# Reshaping a nanobody around a target tyrosine

A tyrosine, offering both an aromatic ring and a hydrogen-bonding hydroxyl, marked the binding site on the target, an ARMC9 CTLH-like domain-containing protein from flowering plants (Mesangiospermae). The binder was a 117-residue nanobody. All structures and binding effects described here came from computation rather than measurement.

Target sequence: MVLITTFSKLEVSILRYYIVQAVQFGRKDKLTEFFGIYGNDLLQSGQDWTPWFAIPYLKNPSLDPQFRVYFSREWFDALHLSFRNFLSEIFNGTHILQQKLCLMF

Starting nanobody: EVQLVESGGGLVQPGGSLRLSCAASGGTIGPGMVGWFRQAPGKEREFVAAIVTRSGAAAYADSVKGRFTISADNSKNTAYLQMNSLKPEDTAVYYCAKPSGSDGSDWGQGTLVTVSS

Folding the sequences together gives this model.
């Protein structure tokens, strides 16, 4: 149960990271595509995705009080650590593979 | 570029209903996303609702959830905001928009909604 809960939170964070990257690279086309494909699933996930649907309309989400934390180094570092810990649990300490997957960040 | 014209605003009593329209010209309302925002006097523009026009996935601000319904009709090239159980705090100028790549969203001119007895 703890691992399943951790995976769900990690999945939410990775999806949010994707959105943040699309914003930072100026890819509003990727934002619209993302919500076009995943929109219904996000709304049914039990997480509050509603504010995130507004992001394609914001000029600078990194300055918005609701979103600026997701553009911070502290948030990214926490996500990166969570991802590494998840891989460690899955692969029972297979260090080389864990490092390769973490470099995807 | 796509031009958006809002209509349907007006004066309504608390508890009443209005349907706002967002008609697109110079392009199509779909594909992609259409959103509604509102701005009350002295306040910043706030998110109300957005819809993904192909899938129908719709998100609503907490303050309007359960009372407002966003929809899109591609055959009429128009998006709608059905507003039920209106409250005085819903008083605002309502704007529709699509995301744009040049300098922000393609905003409409707005339509005034006043909820007052």

Residues are numbered sequentially along each chain, without an antibody numbering scheme. The tyrosine, target Tyr57, lay on a largely helical surface with Phe35, Phe53 and Pro56. Every replacement was made in the binder, and each mutant was compared with the template, the best design up to that point.

## 1. V34I

When introduced into this binder, V34I had no appreciable effect on predicted binding. Val34 in CDR1 only grazed target Tyr57, and isoleucine did the same, so its extra carbon apparently found nothing to grip. The template was kept.

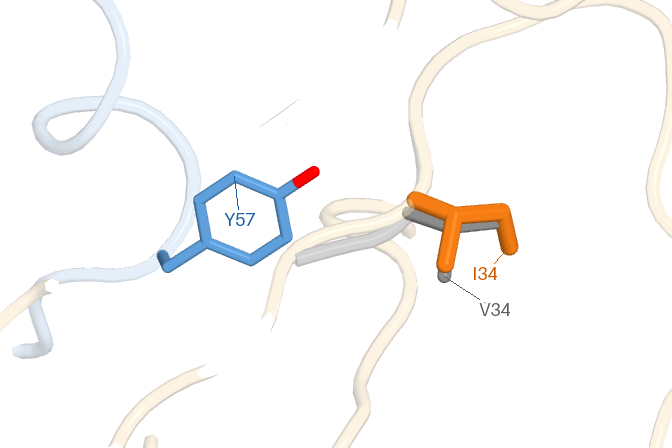
V34I beside target Tyr57, with the old side chain gray, the new one orange and target residues blue. Here and below, any dashes link polar atoms that lie close in one sampled model; the text counts only contacts that most of the models share.

## 2. S55F

With S55F, the predicted affinity fell. Ser55 in CDR2 had brushed target Asn40, whereas phenylalanine found no lasting partner, and binder Ala57 lost touch with target Gly39. The bulky ring may have shifted the loop while contributing nothing itself. It was discarded.

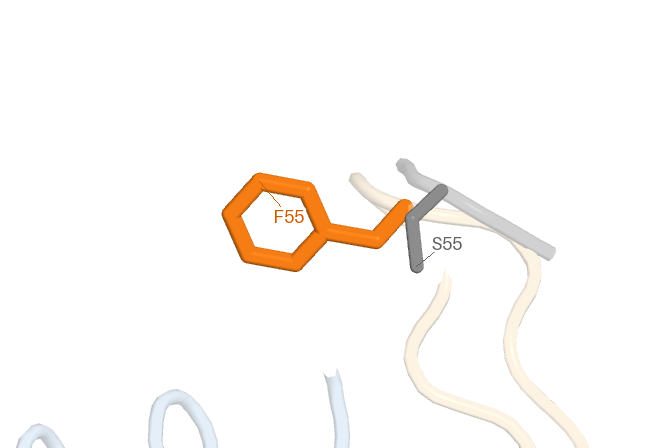
S55F, with the old binder laid onto the new pose and no target residue close enough to draw.

## 3. G32R, V52N and S55I

In the G32R, V52N, S55I variant, the binder's predicted hold was much weaker, and its placement was uncertain. Gly32 in CDR1 and Ser55 had lightly touched target Thr32 and Asn40, respectively, while Val52 in CDR2 had rested against target Phe35 and Gly36. Polar asparagine plausibly suited that nonpolar patch poorly, but the three effects could not be separated. None was kept.

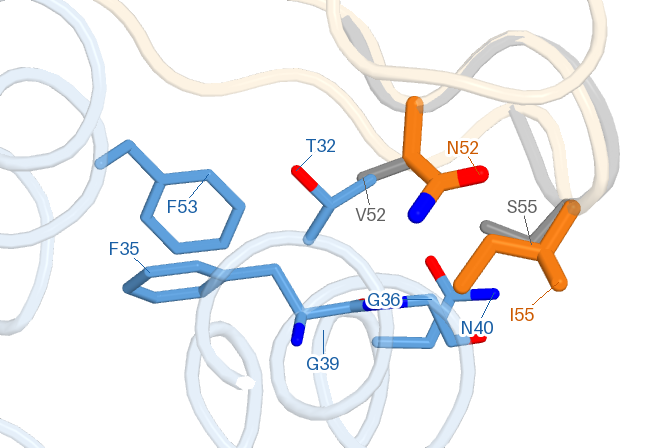
V52N and S55I laid onto the earlier design's pose, near target Thr32, Phe35, Gly36, Gly39, Asn40 and Phe53.

## 4. A59S

For A59S, the computed verdict was unfavorable, and the mutant could not be positioned reliably. The methyl group of Ala59 in CDR2 had sat against target Thr50 and Phe53. Serine adds only a hydroxyl, but burying one without a hydrogen-bond partner is costly, which may explain the loss. Alanine stayed.

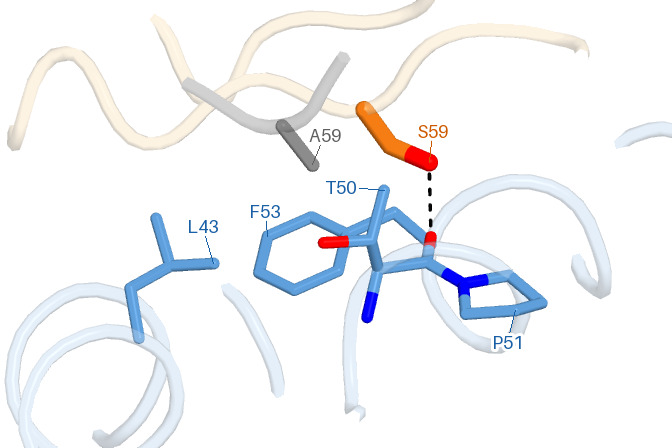
A59S among target Leu43, Thr50, Pro51 and Phe53.

## 5. S105K

Introducing S105K left predicted binding essentially unchanged. Neither serine nor lysine at this CDR3 position made persistent contact with the target, so the new charge probably remained in solvent. The template did not change.

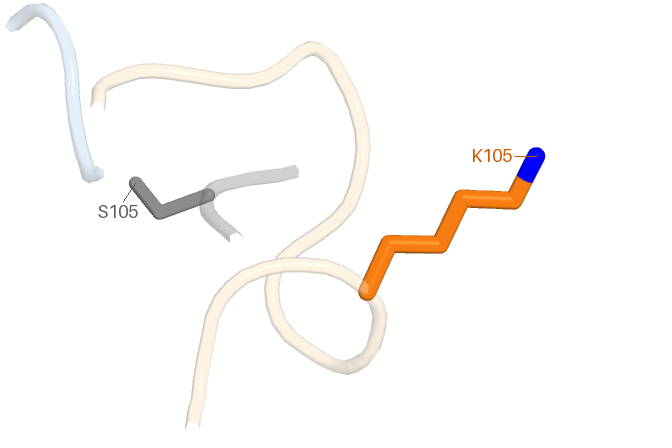
S105K, with the old binder laid onto the new pose and no target residue within drawing range.

## 6. V52I, S100G and S105D

With V52I, S100G and S105D, the modelled affinity dropped. Ile52 only skimmed target Phe35, Gly39 and Phe53, replacing valine's closer fit against Phe35 and Gly36, and binder Ala57 lost target Gly39. In CDR3, Gly100 made only faint contacts and Asp105 no stable ones. A poorer CDR2 fit was a possible cause, though V52I was not tested alone. The set was dropped.

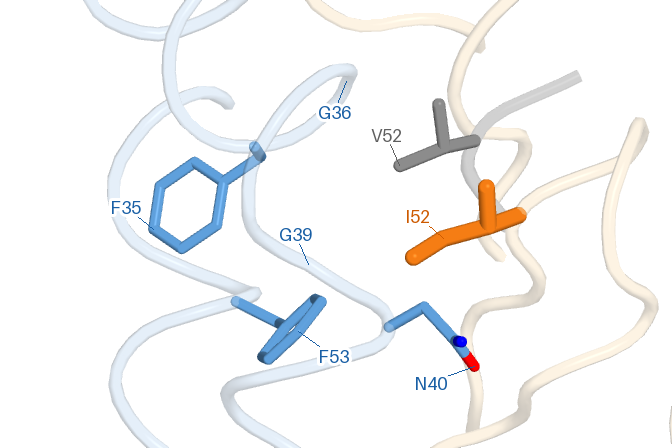
V52I near target Phe35, Gly36, Gly39, Asn40 and Phe53.

## 7. P99L

In the P99L variant, the predicted grip on the target was stronger. Pro99 in CDR3 had lain against target Pro56 and Tyr57. Leucine preserved those contacts and also reached target Lys28, whose side chain has a nonpolar stem. Its greater reach, or a backbone freed from proline's ring, probably improved the fit. This mutant became the template.

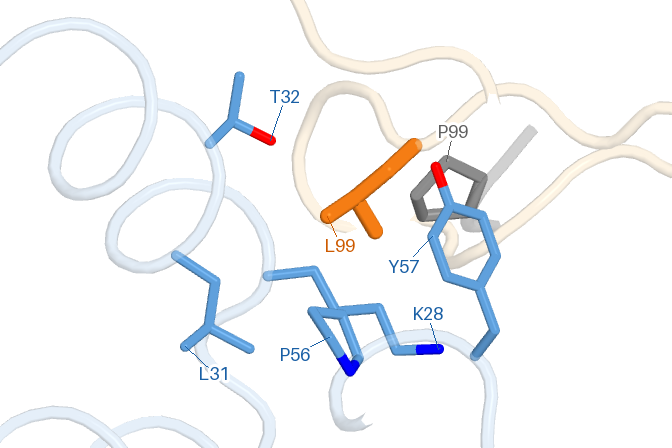
P99L among target Lys28, Leu31, Thr32, Pro56 and Tyr57.

## 8. G35S

The computed verdict on G35S was neutral. In place of the light contact of Gly35 in CDR1, serine pressed against target Tyr57 and hydrogen-bonded to it, but binder Leu99 lost target Lys28. Gain and loss may have cancelled, a reminder that a hydrogen bond need not bring a net benefit. Glycine was retained.

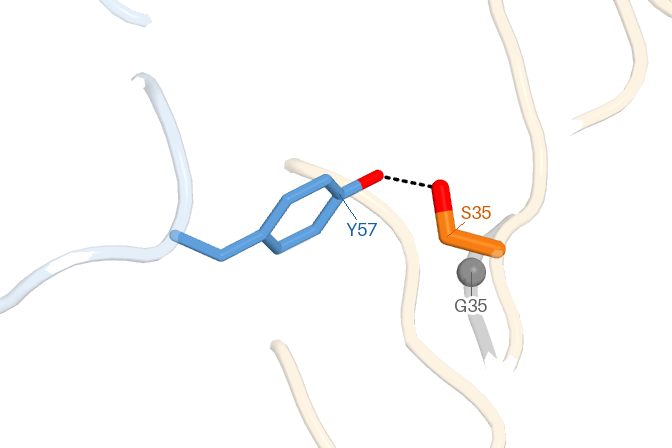
G35S next to target Tyr57.

## 9. A50F, S55Q and S105F

Introduced together, A50F, S55Q and S105F severely impaired predicted binding and left no dependable model of the complex. Ala50 in CDR2 had grazed target Phe53, Ser55 had grazed target Asn40, and Ser105 in this template leaned on target Tyr57. All three side chains grew, so crowding was plausible, although its source was unknown. None was carried forward.

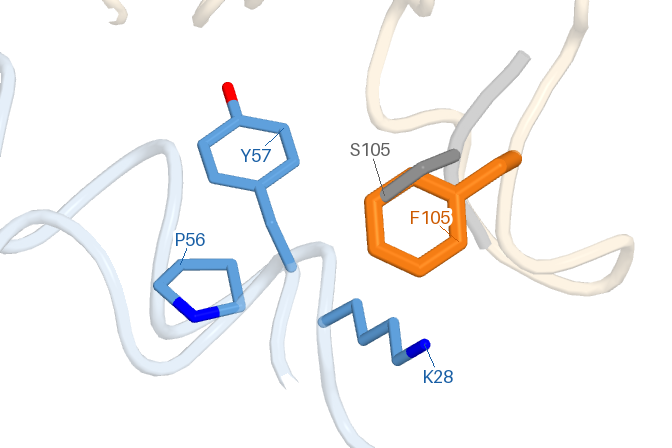
S105F with target Lys28, Pro56 and Tyr57.

## 10. A57G, L99P and G101S

With A57G, L99P and G101S, the expected affinity declined. Binder Gly57 in CDR2 traded alanine's packing against target Gly39 and Asn40 for a backbone hydrogen bond to Asn40. In CDR3, Pro99 and Ser101 both lost touch with target Lys28. Binder Met33 also lost its backbone hydrogen bond to target Tyr57, and Val52 its contact with target Phe35. These scattered losses apparently outweighed the new bond, and the template stood.

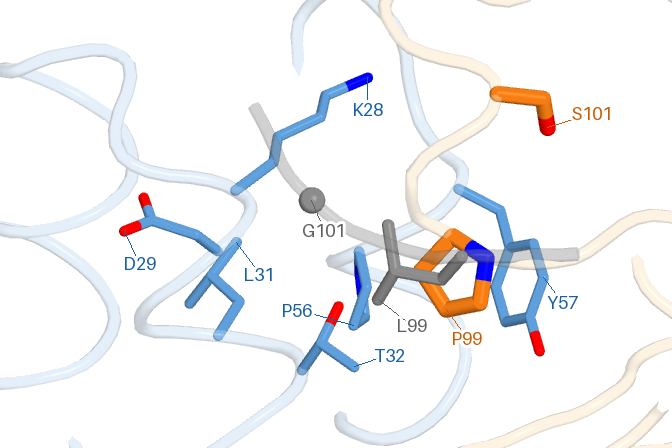
L99P and G101S near target Lys28, Asp29, Thr32, Pro56 and Tyr57.

## 11. R54K, G101R and S105V

In the R54K, G101R, S105V variant, the modelled hold was firmer. Position 54 in CDR2 stayed clear of the target with either side chain, and Arg101 gave up glycine's faint contact with target Lys28. Val105 kept serine's contact with target Tyr57 and added Lys28, which binder Leu99 relinquished. Nonpolar packing by valine offered the most visible explanation, but no mutant isolated it. All three replacements entered the template.

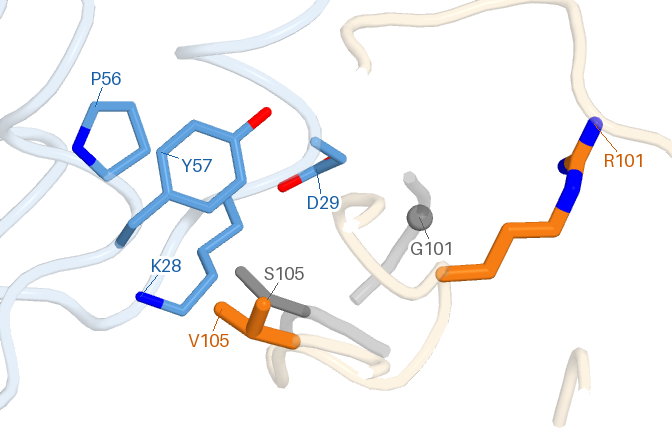
S105V and G101R near target Lys28, Asp29, Pro56 and Tyr57.

## 12. L99E

For L99E, the predicted effect on binding was unfavorable. Leucine in this template nestled against target Thr32, Pro56 and Tyr57, whereas glutamate offered only a hydrogen bond to Thr32. Binder Met33 also lost target Pro56, and framework Trp107 lost target Tyr57. A charged group seemed a poor substitute for hydrocarbon beside these rings, so leucine remained.

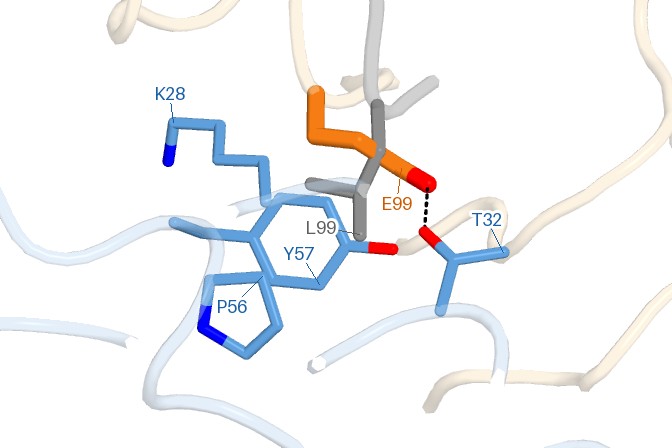
L99E among target Lys28, Thr32, Pro56 and Tyr57.

## 13. G104V

When introduced into the template, G104V greatly impaired computed binding. Gly104 in CDR3 had brushed target Lys28, while valine made no sustained contact. Binder Leu99 regained Lys28, but framework Asp62 came near the similarly negative target Asp48. These changes hardly explained so large a loss; branched valine may have disrupted a loop shape that glycine allowed. It was rejected.

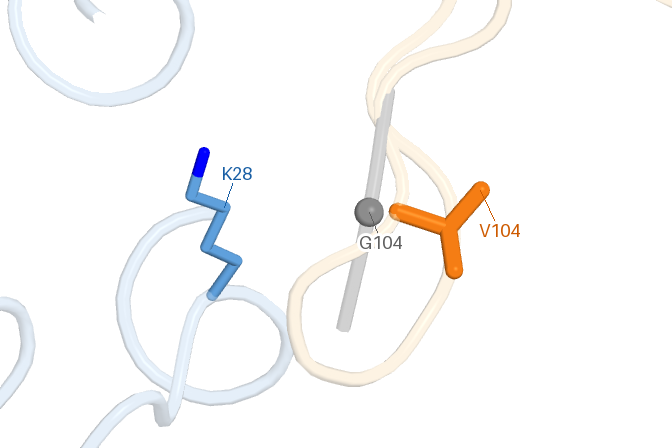
G104V near target Lys28.

## 14. A57I, G104S and V105I

With A57I, G104S and V105I, the predicted affinity stayed about where it was. Binder Ile57 added target Gly36 to alanine's contacts with Gly39 and Asn40. Ser104 and Ile105 both lost target Lys28, though Ile105 still met Tyr57. Elsewhere, binder Phe37, Phe47 and Val52 gained contacts while Met33 and Ala59 lost some. The effects may have balanced out, and the template was unchanged.

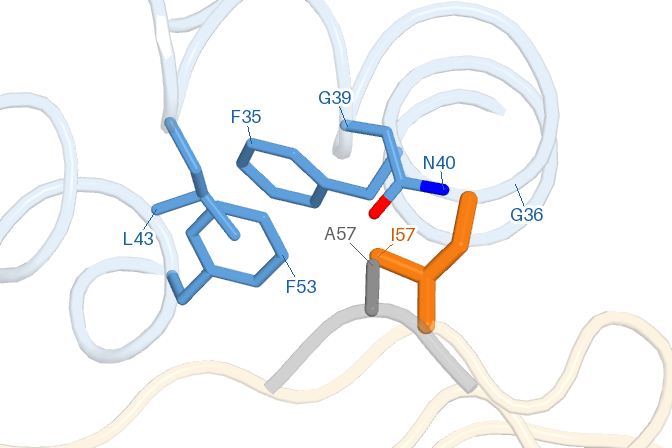
A57I along target Phe35, Gly36, Gly39, Asn40, Leu43 and Phe53.

## 15. M33L, A59S and D103Y

In the M33L, A59S, D103Y variant, the predicted hold was far weaker, with no trustworthy binding geometry. Met33 in CDR1 had spanned target Phe35, Phe53, Pro56 and Tyr57, a reach that shorter, branched leucine might not match. Asp103 in CDR3 had merely grazed target Lys28. Because A59S had already been unfavorable alone, the loss could not be pinned on M33L or D103Y. All three were discarded.

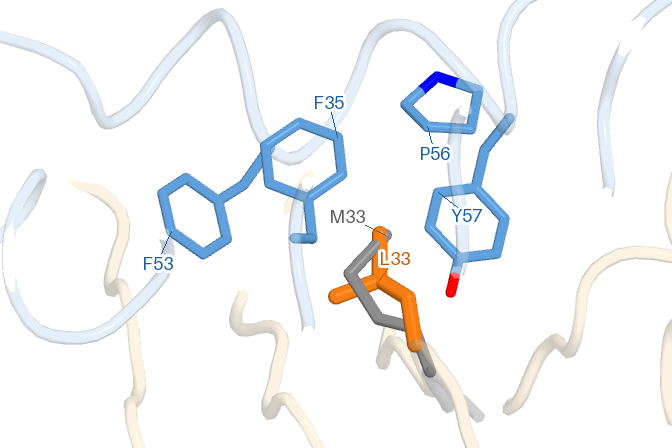
M33L with target Phe35, Phe53, Pro56 and Tyr57.

## 16. A57I

For A57I alone, the computed verdict was favorable. Isoleucine again covered target Gly36 as well as Gly39 and Asn40. Glycines leave a helix surface open, and the larger side chain probably filled that space.

Binder Gly35 gained a backbone hydrogen bond to target Tyr57, Phe47 reached target Thr50, and Val52 reached target Gly36, while Met33 lost target Pro56 and Ala59 lost Thr50. This mutant became the template. The result suggested that G104S, V105I or both had masked the benefit in mutant 14.

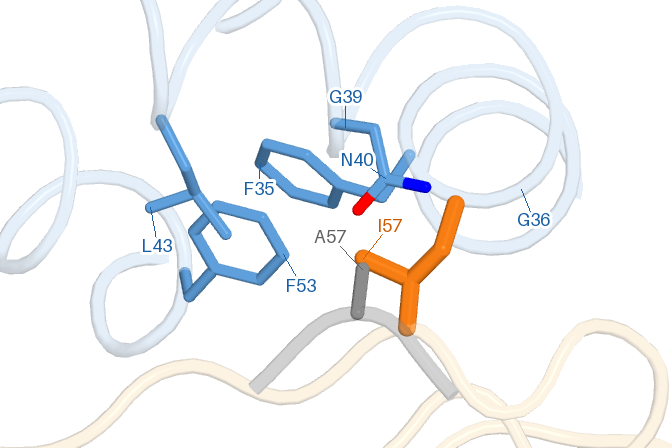
A57I alone, facing target Phe35, Gly36, Gly39, Asn40, Leu43 and Phe53.

## 17. I57L, D103T and V105A

Introducing I57L, D103T and V105A impaired predicted binding. Binder Leu57 kept target Gly39 and Asn40 but exchanged Gly36 for Phe53. Thr103, like aspartate, only skirted target Gly26 and Lys28, and Ala105 retained just a trace of valine's contact with target Tyr57. Either the altered branching at 57 or the smaller side chain at 105 could have been responsible. The template was retained.

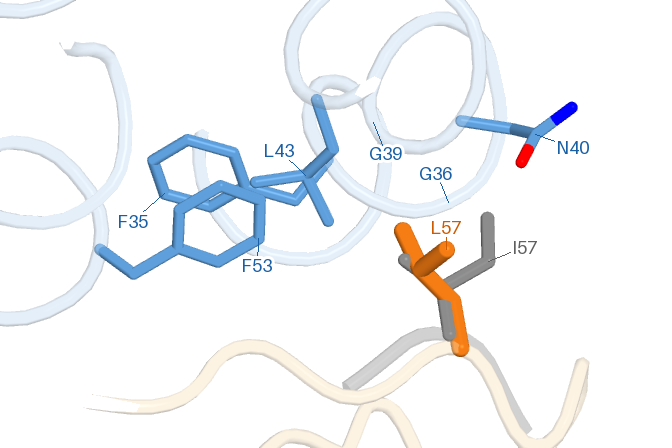
I57L near target Phe35, Gly36, Gly39, Asn40, Leu43 and Phe53.

## 18. A59G

With A59G, the modelled affinity fell sharply. Ala59 had fitted against target Leu43 and Phe53, whereas glycine only brushed Phe53. Binder Trp107 lost target Tyr57, and new contacts from Met33 to target Thr32 and Phe47 to target Phe53 did not compensate. Together with A59S, this suggested a small hydrophobic recess suited to a methyl group. Alanine was kept.

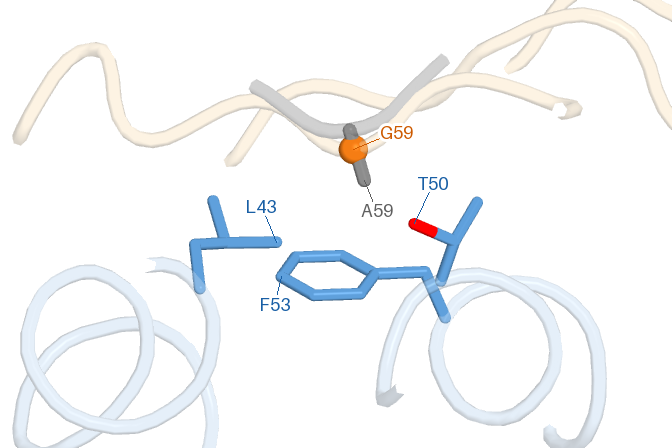
A59G beside target Leu43, Thr50 and Phe53.

## 19. L99P

In the L99P variant, the binder's predicted hold was weaker. Proline touched the same target residues as leucine: Lys28, Pro56 and Tyr57. However, binder Met33, while gaining target Thr32, lost its backbone hydrogen bond to Tyr57, and Trp107 lost that ring too. Leucine's advantage therefore seemed to lie partly in how its neighbors settled around the tyrosine. Leu99 stayed.

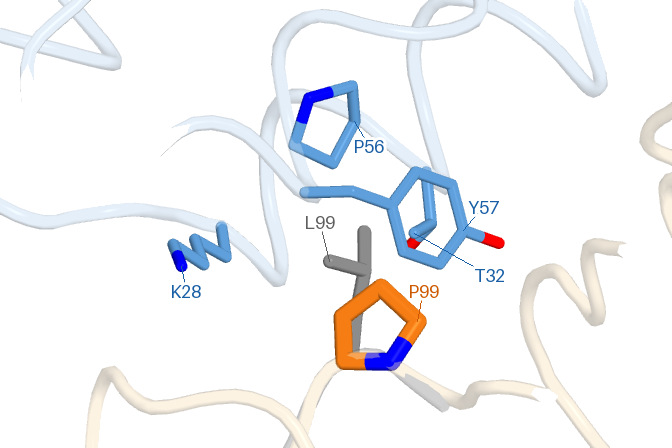
L99P among target Lys28, Thr32, Pro56 and Tyr57.

## What the target wants from a binder

The best design was mutant 16, carrying R54K, A57I, P99L, G101R and S105V. It had a confidently modelled interface and was predicted to bind far better than the starting nanobody.

Final nanobody: EVQLVESGGGLVQPGGSLRLSCAASGGTIGPGMVGWFRQAPGKEREFVAAIVTKSGIAAYADSVKGRFTISADNSKNTAYLQMNSLKPEDTAVYYCAKLSRSDGVDWGQGTLVTVSS

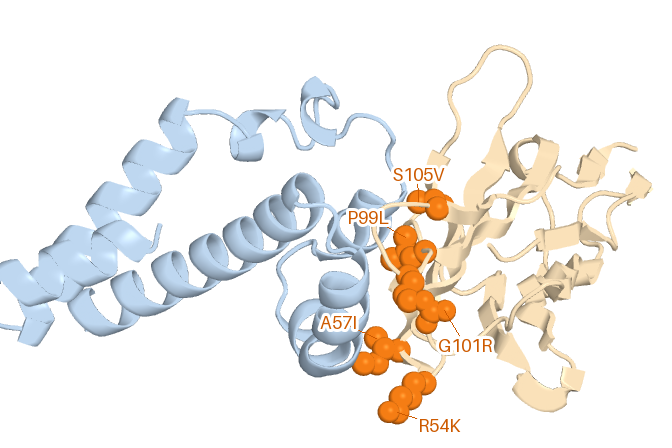
The final complex, with the target pale blue, the binder pale orange and side chains that differ from the start shown as orange spheres.

The predictions favored a largely nonpolar enclosure for target Tyr57, built from binder Met33, Phe37, Ala97, Leu99, Val105 and Trp107, with backbone hydrogen bonds from Met33 and Gly35. Leucine at 99 was preferred over proline and glutamate. Valine at 105 was compatible with a good fit, although its own contribution was never isolated. Nearby, binder Ser102 formed a backbone-to-backbone hydrogen bond with target Lys28.

Along the rest of the site, the models favored hydrophobic side chains of matching size: isoleucine at binder 57 over target Gly36, Gly39 and Asn40, and alanine at 59 against target Leu43 and Phe53. Binder Val52 covered target Phe35 and Gly36, Met33 bridged target Phe35 and Phe53, and Phe47 met target Thr50 and Ala54.

The predictions argued against a charge at binder 99, a hydroxyl or a missing methyl at 59, phenylalanine at 55 and valine in place of Gly104. Overall, they favored close nonpolar packing over new hydrogen bonds gained at its expense.